Mutating a helical minibinder against a ribbon-helix-helix protein

A methionine projected from a helix of the target, beside a valine and a phenylalanine, and offered a nonpolar surface to a binding partner. The target was a ribbon-helix-helix domain-containing protein from Alphaproteobacteria, and the starting design was a 92-residue minibinder. All structures and binding outcomes described here were inferred by computation, and none was measured.

Target sequence: MRTQRLLSRTVMPPLYHPPVKRSVEIAGHKTSISLEPVFWDMLRDAAEEEGVPINALVARIDAERIRADTPPGLASAIRVWLVTRT

Starting binder: SREDVRKVREIIREFRRSGERYLEERRAAGRPIEDDEEYERLFLTYLAHAINEYRRLLRGLDRETKARLARELVEEFAEFLARERARRRAAS

In silico complex, binder last:
């Protein structure tokens, strides 16, 4: 009989880490963005995959979010964009 | 194939259990999550970890299967959040 315990008895790492604030330049202005480390890592990876700097990718997400009927905040838009892009 | 899908589902459920344990630890420490924004961040953080952990496995699946697993993931975490909101209201 096969058990369904893929992660054995160890507890997975904590899912939550407090957001980390970093400055990103958008259209010549510094903007503070607070994201959990997992999202900073995903953002870096996405930028590398597209061959652009992180600030260029963030600027694109920012431009897309302000076109929505009810624009979310930039940090929220980034989180959603990252989890939905694949 | 079917074994890969089953494996992905098992792992997603284990991430859910990890989130439940984290919330229990918060409650035991007297620091429960208090607002919907924090619950949303927990949900999206959980999705991010699941995506990062199993990106390669998900990439090998066809479009319809990926869409089905994504819906299951969202449903699992929506149920998780609904349960935690109900518990918070009962405790207030």

The binder's second helix lay across that methionine, target M42, and reached target R79 and V83 on another helix. Its first helix met a target loop carrying M12, L15 and Y16. Each step mutated the reference, meaning the best design so far, and was judged against it. Mutations were carried forward only when they produced a new reference.

Step 1. The binder received Y to W at position 22 and A to W at position 48. Y22, in the first helix, had rested on target Y16, and A48, in the second, on target V38, F39 and M42. The variant was predicted to bind worse and could not be placed reliably on the target. Tryptophan probably needed more room than the alanine site offered, though either mutation could have contributed.

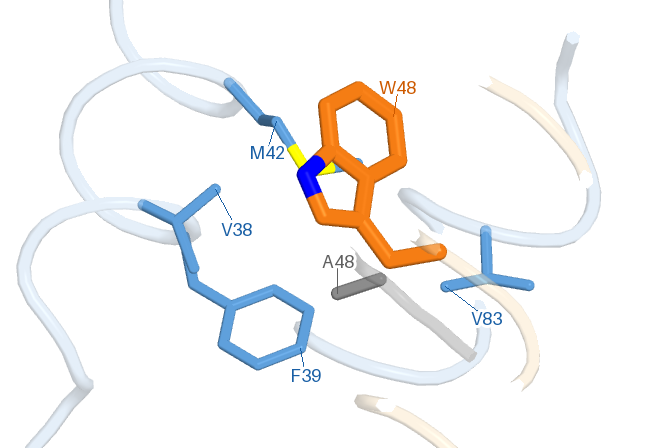
A to W at binder position 48, with the old side chain gray, the new one orange, and target V38, F39, M42 and V83 blue. Only one of the repeated predictions is pictured each time, with dashes for its possible hydrogen bonds; the discussion ignores those that don't recur across predictions.

Step 2. The second helix took L to W at position 44 and R to L at position 55. L44 had packed against target R79, while R55 had formed a salt bridge with target E49. This design was inferior by the score. Its binding geometry was uncertain, but added bulk and a lost charge pair were both plausible costs.

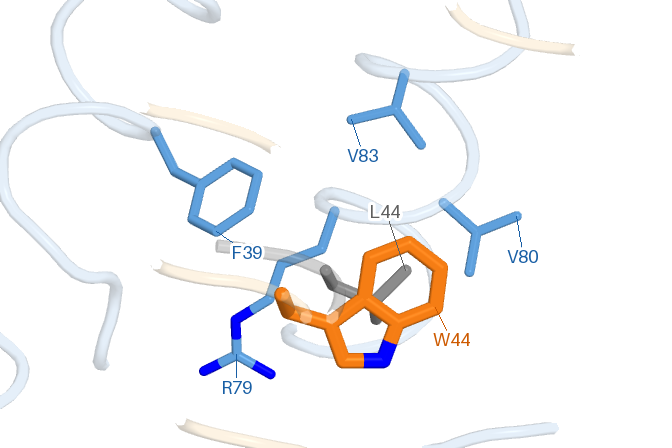
L to W at binder position 44, beside target F39, R79, V80 and V83.

Step 3. S to N at position 18 came with N to D at position 52. Binder S18 had only grazed target M12, whereas N52 had lain against target M42. Predicted binding worsened, and no dependable arrangement emerged. A negative charge may have been unwelcome beside the nonpolar methionine.

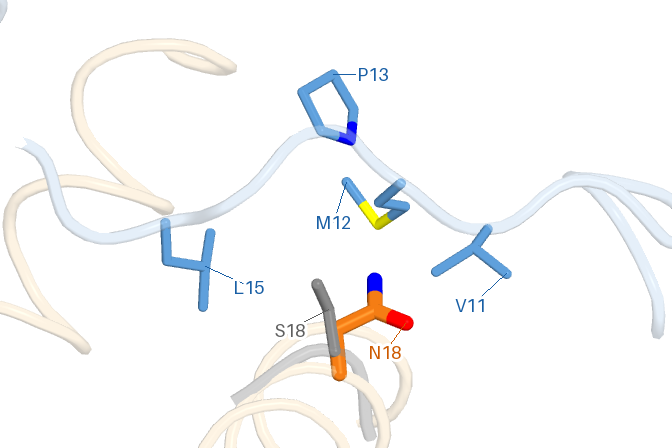
S to N at binder position 18, overlaid on the earlier pose near target V11, M12, P13 and L15.

Step 4. The mutations were E to R at position 14, which had no regular target partner, and A to E at position 48, which faced target V38, F39 and M42. The result was inferior by the score, with its placement unresolved. Burying a carboxylate strips away its water, and this nonpolar patch probably offered little in return.

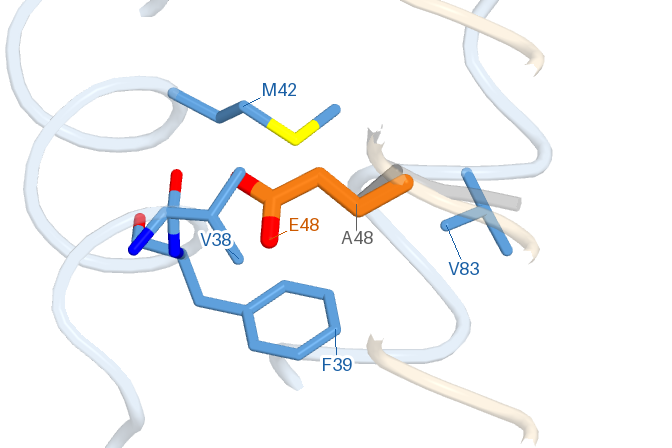
A to E at binder position 48, overlaid on the earlier pose with target V38, F39, M42 and V83.

Step 5. E to Q at position 3 accompanied N to D at position 52. Binder E3 had made no lasting contact, and N52 had touched target M42. The pair was predicted to bind worse and gave no trustworthy complex. Aspartate had now fared poorly with different companions, strengthening the suspicion that its charge did not suit this position.

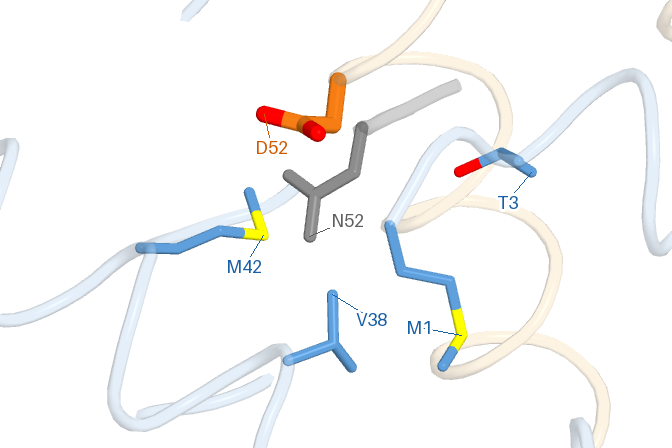
N to D at binder position 52, with target M1, T3, V38 and M42.

Step 6. The first helix received F to I at position 15 and R to V at position 21. F15 had leaned on target M12 and L15, while R21 had no consistent partner. The variant was about equal by the score and was not kept. The binder shifted, and neither new residue held a contact. The contacts did not explain why losing the phenylalanine's packing cost so little.

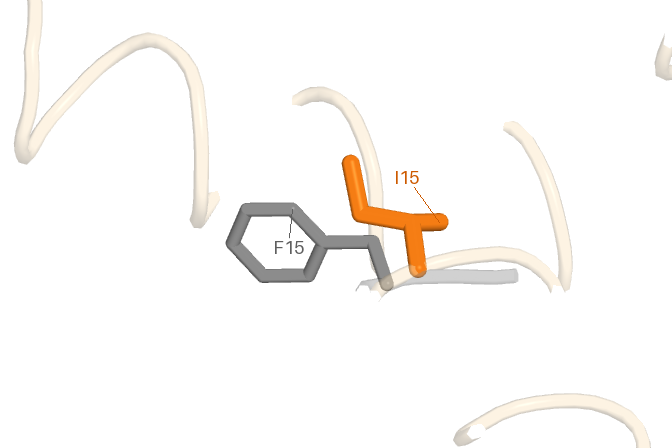
F to I at binder position 15, with the old binder laid onto the new pose and no target residue near enough to draw.

Step 7. E to Q at position 38 was paired with R to Y at position 55. Binder E38 had not steadily engaged the target, and R55 had paired with target E49. The design was predicted to bind worse, leaving its new contacts uncertain. As in step 2, a neutral replacement could not supply the salt bridge, which may have mattered.

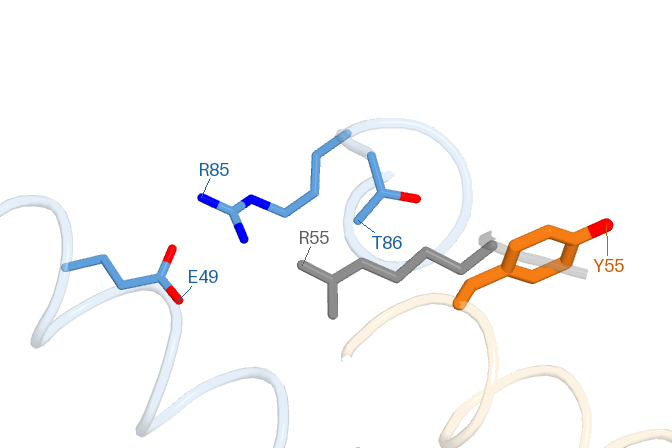
R to Y at binder position 55, near target E49, R85 and T86.

Step 8. This step made L to I at position 44 and H to Y at position 49. Binder L44 had touched target R79. H49 had packed against target L15 and V38 and hydrogen-bonded to the L15 backbone. The variant proved inferior by the score and lacked a well-defined pose. The longer tyrosine may have been unable to reproduce histidine's fit against the loop.

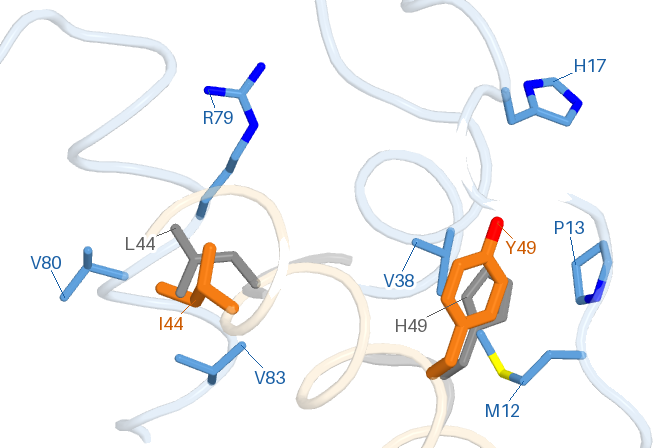
H to Y at binder position 49 and L to I at position 44, with target residues including M12, V38, R79 and V80.

Step 9. I to R at position 51 came with N to Q at position 52. These second-helix residues had contacted target V83 and M42, respectively. The design was predicted to bind far better and became the reference. Binder R51 lay along target M42, V83 and R85 and hydrogen-bonded to the backbone of target L82 and R85. Binder Q52 kept the methionine contact, and binder R55 no longer sat near the like charge of target R85. Arginine's long stem and hydrogen-donating tip plausibly suited this helix end, despite its own proximity to that positive charge, although glutamine's share could not be separated.

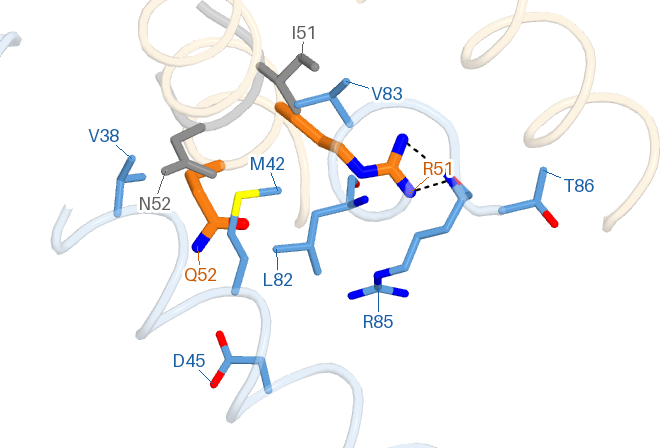
I to R at binder position 51 and N to Q at position 52, with target residues including M42, L82, V83 and R85.

Step 10. The mutations were R to N at position 41 and R to G at position 51. Binder R41 had formed a salt bridge with target E36 and packed against the like-charged target R79, while R51 had made the contacts just described. The variant was far inferior by the score and had no reliable placement. Both losses probably hurt, and glycine may also have loosened the helix.

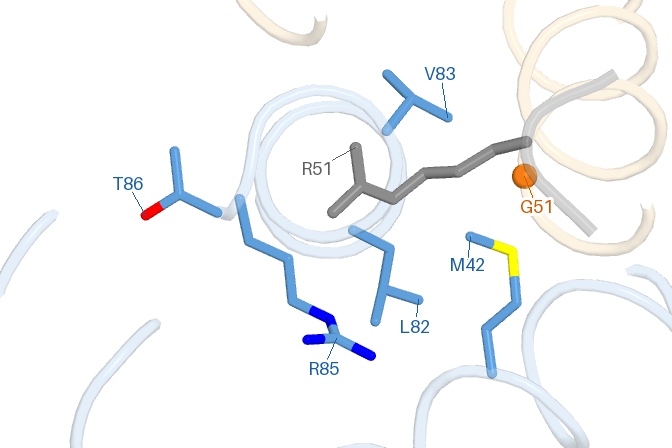
R to G at binder position 51, overlaid on the earlier pose with target M42, L82, V83, R85 and T86.

Step 11. T to V at position 45 was combined with E to R at position 53. Binder T45 had touched target F39, and E53 had no persistent contact. Predicted binding improved, so both mutations entered the reference. V45 packed against target E36 as well as F39, while R53 found no steady partner. Swapping threonine's hydroxyl for a methyl group likely suited the aromatic neighbour, though the charge reversal could also have helped.

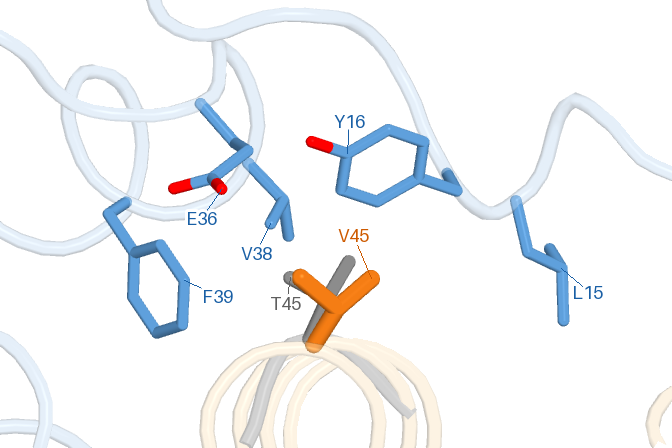
T to V at binder position 45, among target L15, Y16, E36, V38 and F39.

Step 12. The binder took L to Q at position 44 and H to N at position 49. In this reference, L44 had contacted target R79 and V80, and H49 target L15 and V38. The result was predicted to bind far worse. Q44 retained only target R79, and N49 merely brushed target V38. The amide side chains apparently covered these nonpolar surfaces poorly.

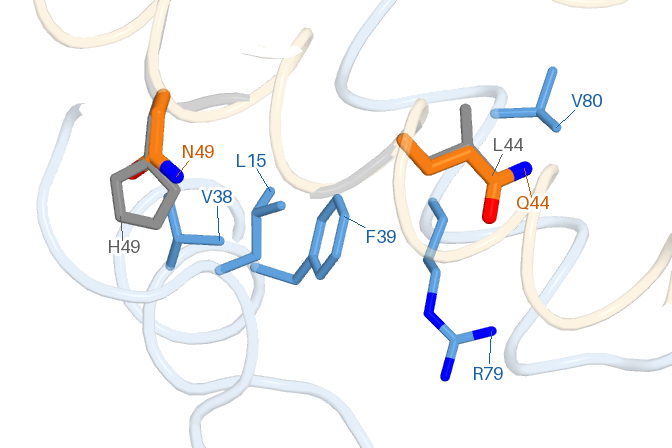
L to Q at binder position 44 and H to N at position 49, with target L15, V38, F39, R79 and V80.

Step 13. R to E at position 41 joined A to K at position 48. Binder R41 had paired with target E36 beside target R79, and A48 had nestled against target V38, F39 and M42. By the score, this design was far inferior, and its pose was undetermined. Glutamate may have repelled target E36, while lysine probably brought excess bulk and charge to the nonpolar patch.

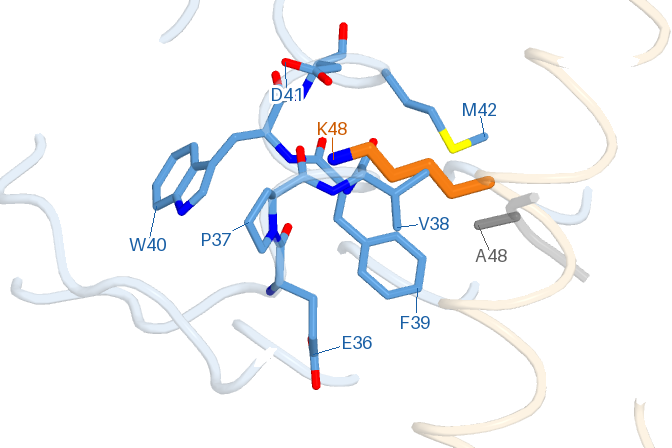
A to K at binder position 48, overlaid on the earlier pose with target residues including E36, V38, F39 and M42.

Step 14. L to A at position 44 came with H to V at position 49. Binder L44 had covered target R79 and V80, and H49 target L15 and V38. The variant was predicted to bind far worse, and no convincing complex was modelled. The shorter side chains may have failed to reach their partners, suggesting that nonpolar character alone was insufficient.

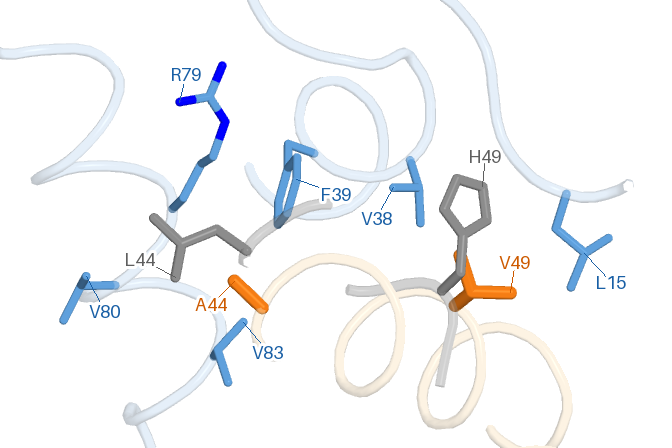
H to V at binder position 49 and L to A at position 44, with target L15, V38, F39, R79, V80 and V83.

Step 15. The mutations were L to I at position 47, which had touched target V83, and H to F at position 49, which had spanned target L15 and V38. The design was inferior by the score. I47 kept its contact, but F49 met only target V38. Losing the link to the loop was a likely cost, and an aromatic ring alone seemed no substitute for histidine.

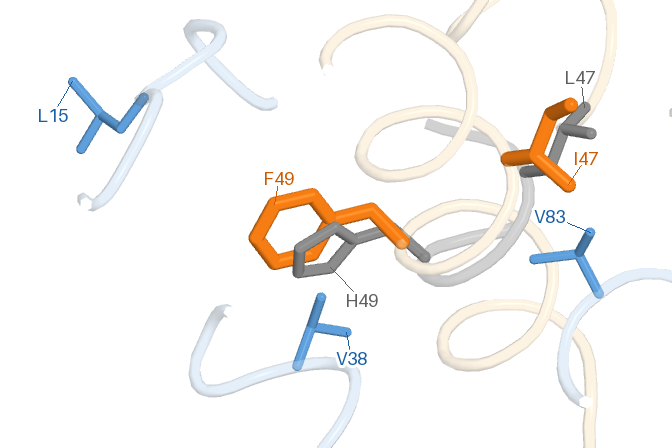
H to F at binder position 49 and L to I at position 47, with target L15, V38 and V83.

Step 16. K to E at position 7 accompanied L to A at position 47. Binder K7, in the first helix, had no stable partner, and L47 had rested on target V83. The variant was superior by the score and became the reference. E7 packed against target R2 and formed salt bridges with target R2 and R5, while A47 still reached target V83. Binder R51 gained packing against target R85 but lost its hydrogen bond to target L82. Charge complementarity with the target's N-terminus was a plausible benefit, though the smaller alanine may also have eased the fit.

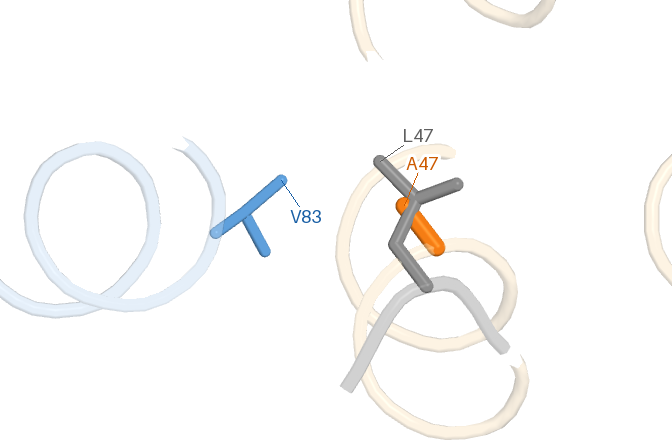
L to A at binder position 47, beside target V83.

Step 17. Y to E at position 22 was paired with L to F at position 42, in the first and second helices. Neither old residue had a steady target contact in this reference. The design was predicted to bind better, and both mutations were kept. E22 packed against target P14 and hydrogen-bonded to the backbone of target L15 and Y16. Binder F42 and V45 now touched target Y16, and binder L73 reached target V83. A carboxylate accepting backbone hydrogen bonds and a ring packing against the tyrosine probably helped secure the loop.

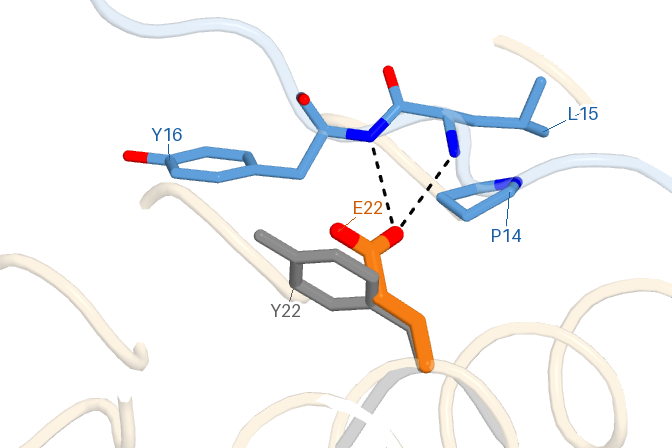
Y to E at binder position 22, with the old binder laid onto the new pose beside target P14, L15 and Y16.

The design from step 17 was the best overall, carrying the mutations from steps 9, 11, 16 and 17. It was predicted to bind far better than the start, and its interface was modelled with confidence.

Final binder: SREDVREVREIIREFRRSGERELEERRAAGRPIEDDEEYERFFLVYAAHARQRYRRLLRGLDRETKARLARELVEEFAEFLARERARRRAAS

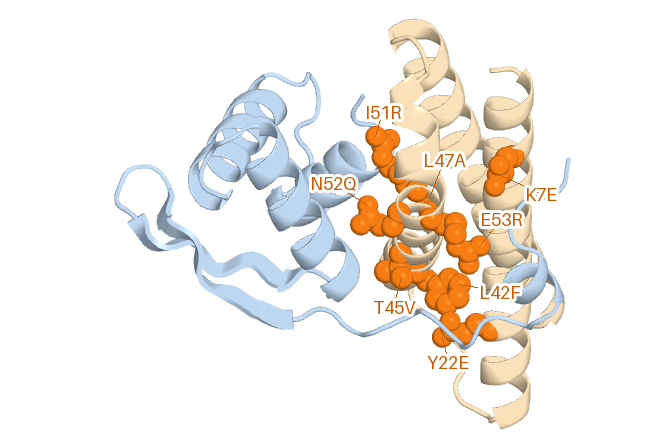
The final complex, with the target pale blue, the binder pale orange, and side chains that differ from the start as orange spheres.

The predictions favored a second helix fitted closely to the target's nonpolar surface: alanine at binder position 48 against target V38, F39 and M42, valine at 45, leucine at 44, and histidine at 49 spanning target L15 and V38. Alanine sufficed at 47, and neutral glutamine suited 52. Around this core, they favored polar groups with specific partners: binder R51 at the backbone of target V83 and R85, binder R41 at target E36, and binder E7 near target R2 and R5. The target loop was best met by binder E22 at its backbone, with the aromatic binder residues F15, F42 and Y46 against its side chains.

Because mutations came in pairs, these individual preferences remained inferences. The predictions argued against bulk or charge at binder position 48, aspartate at 52, replacing L44 or H49, and giving up the arginines at 41, 51 or 55.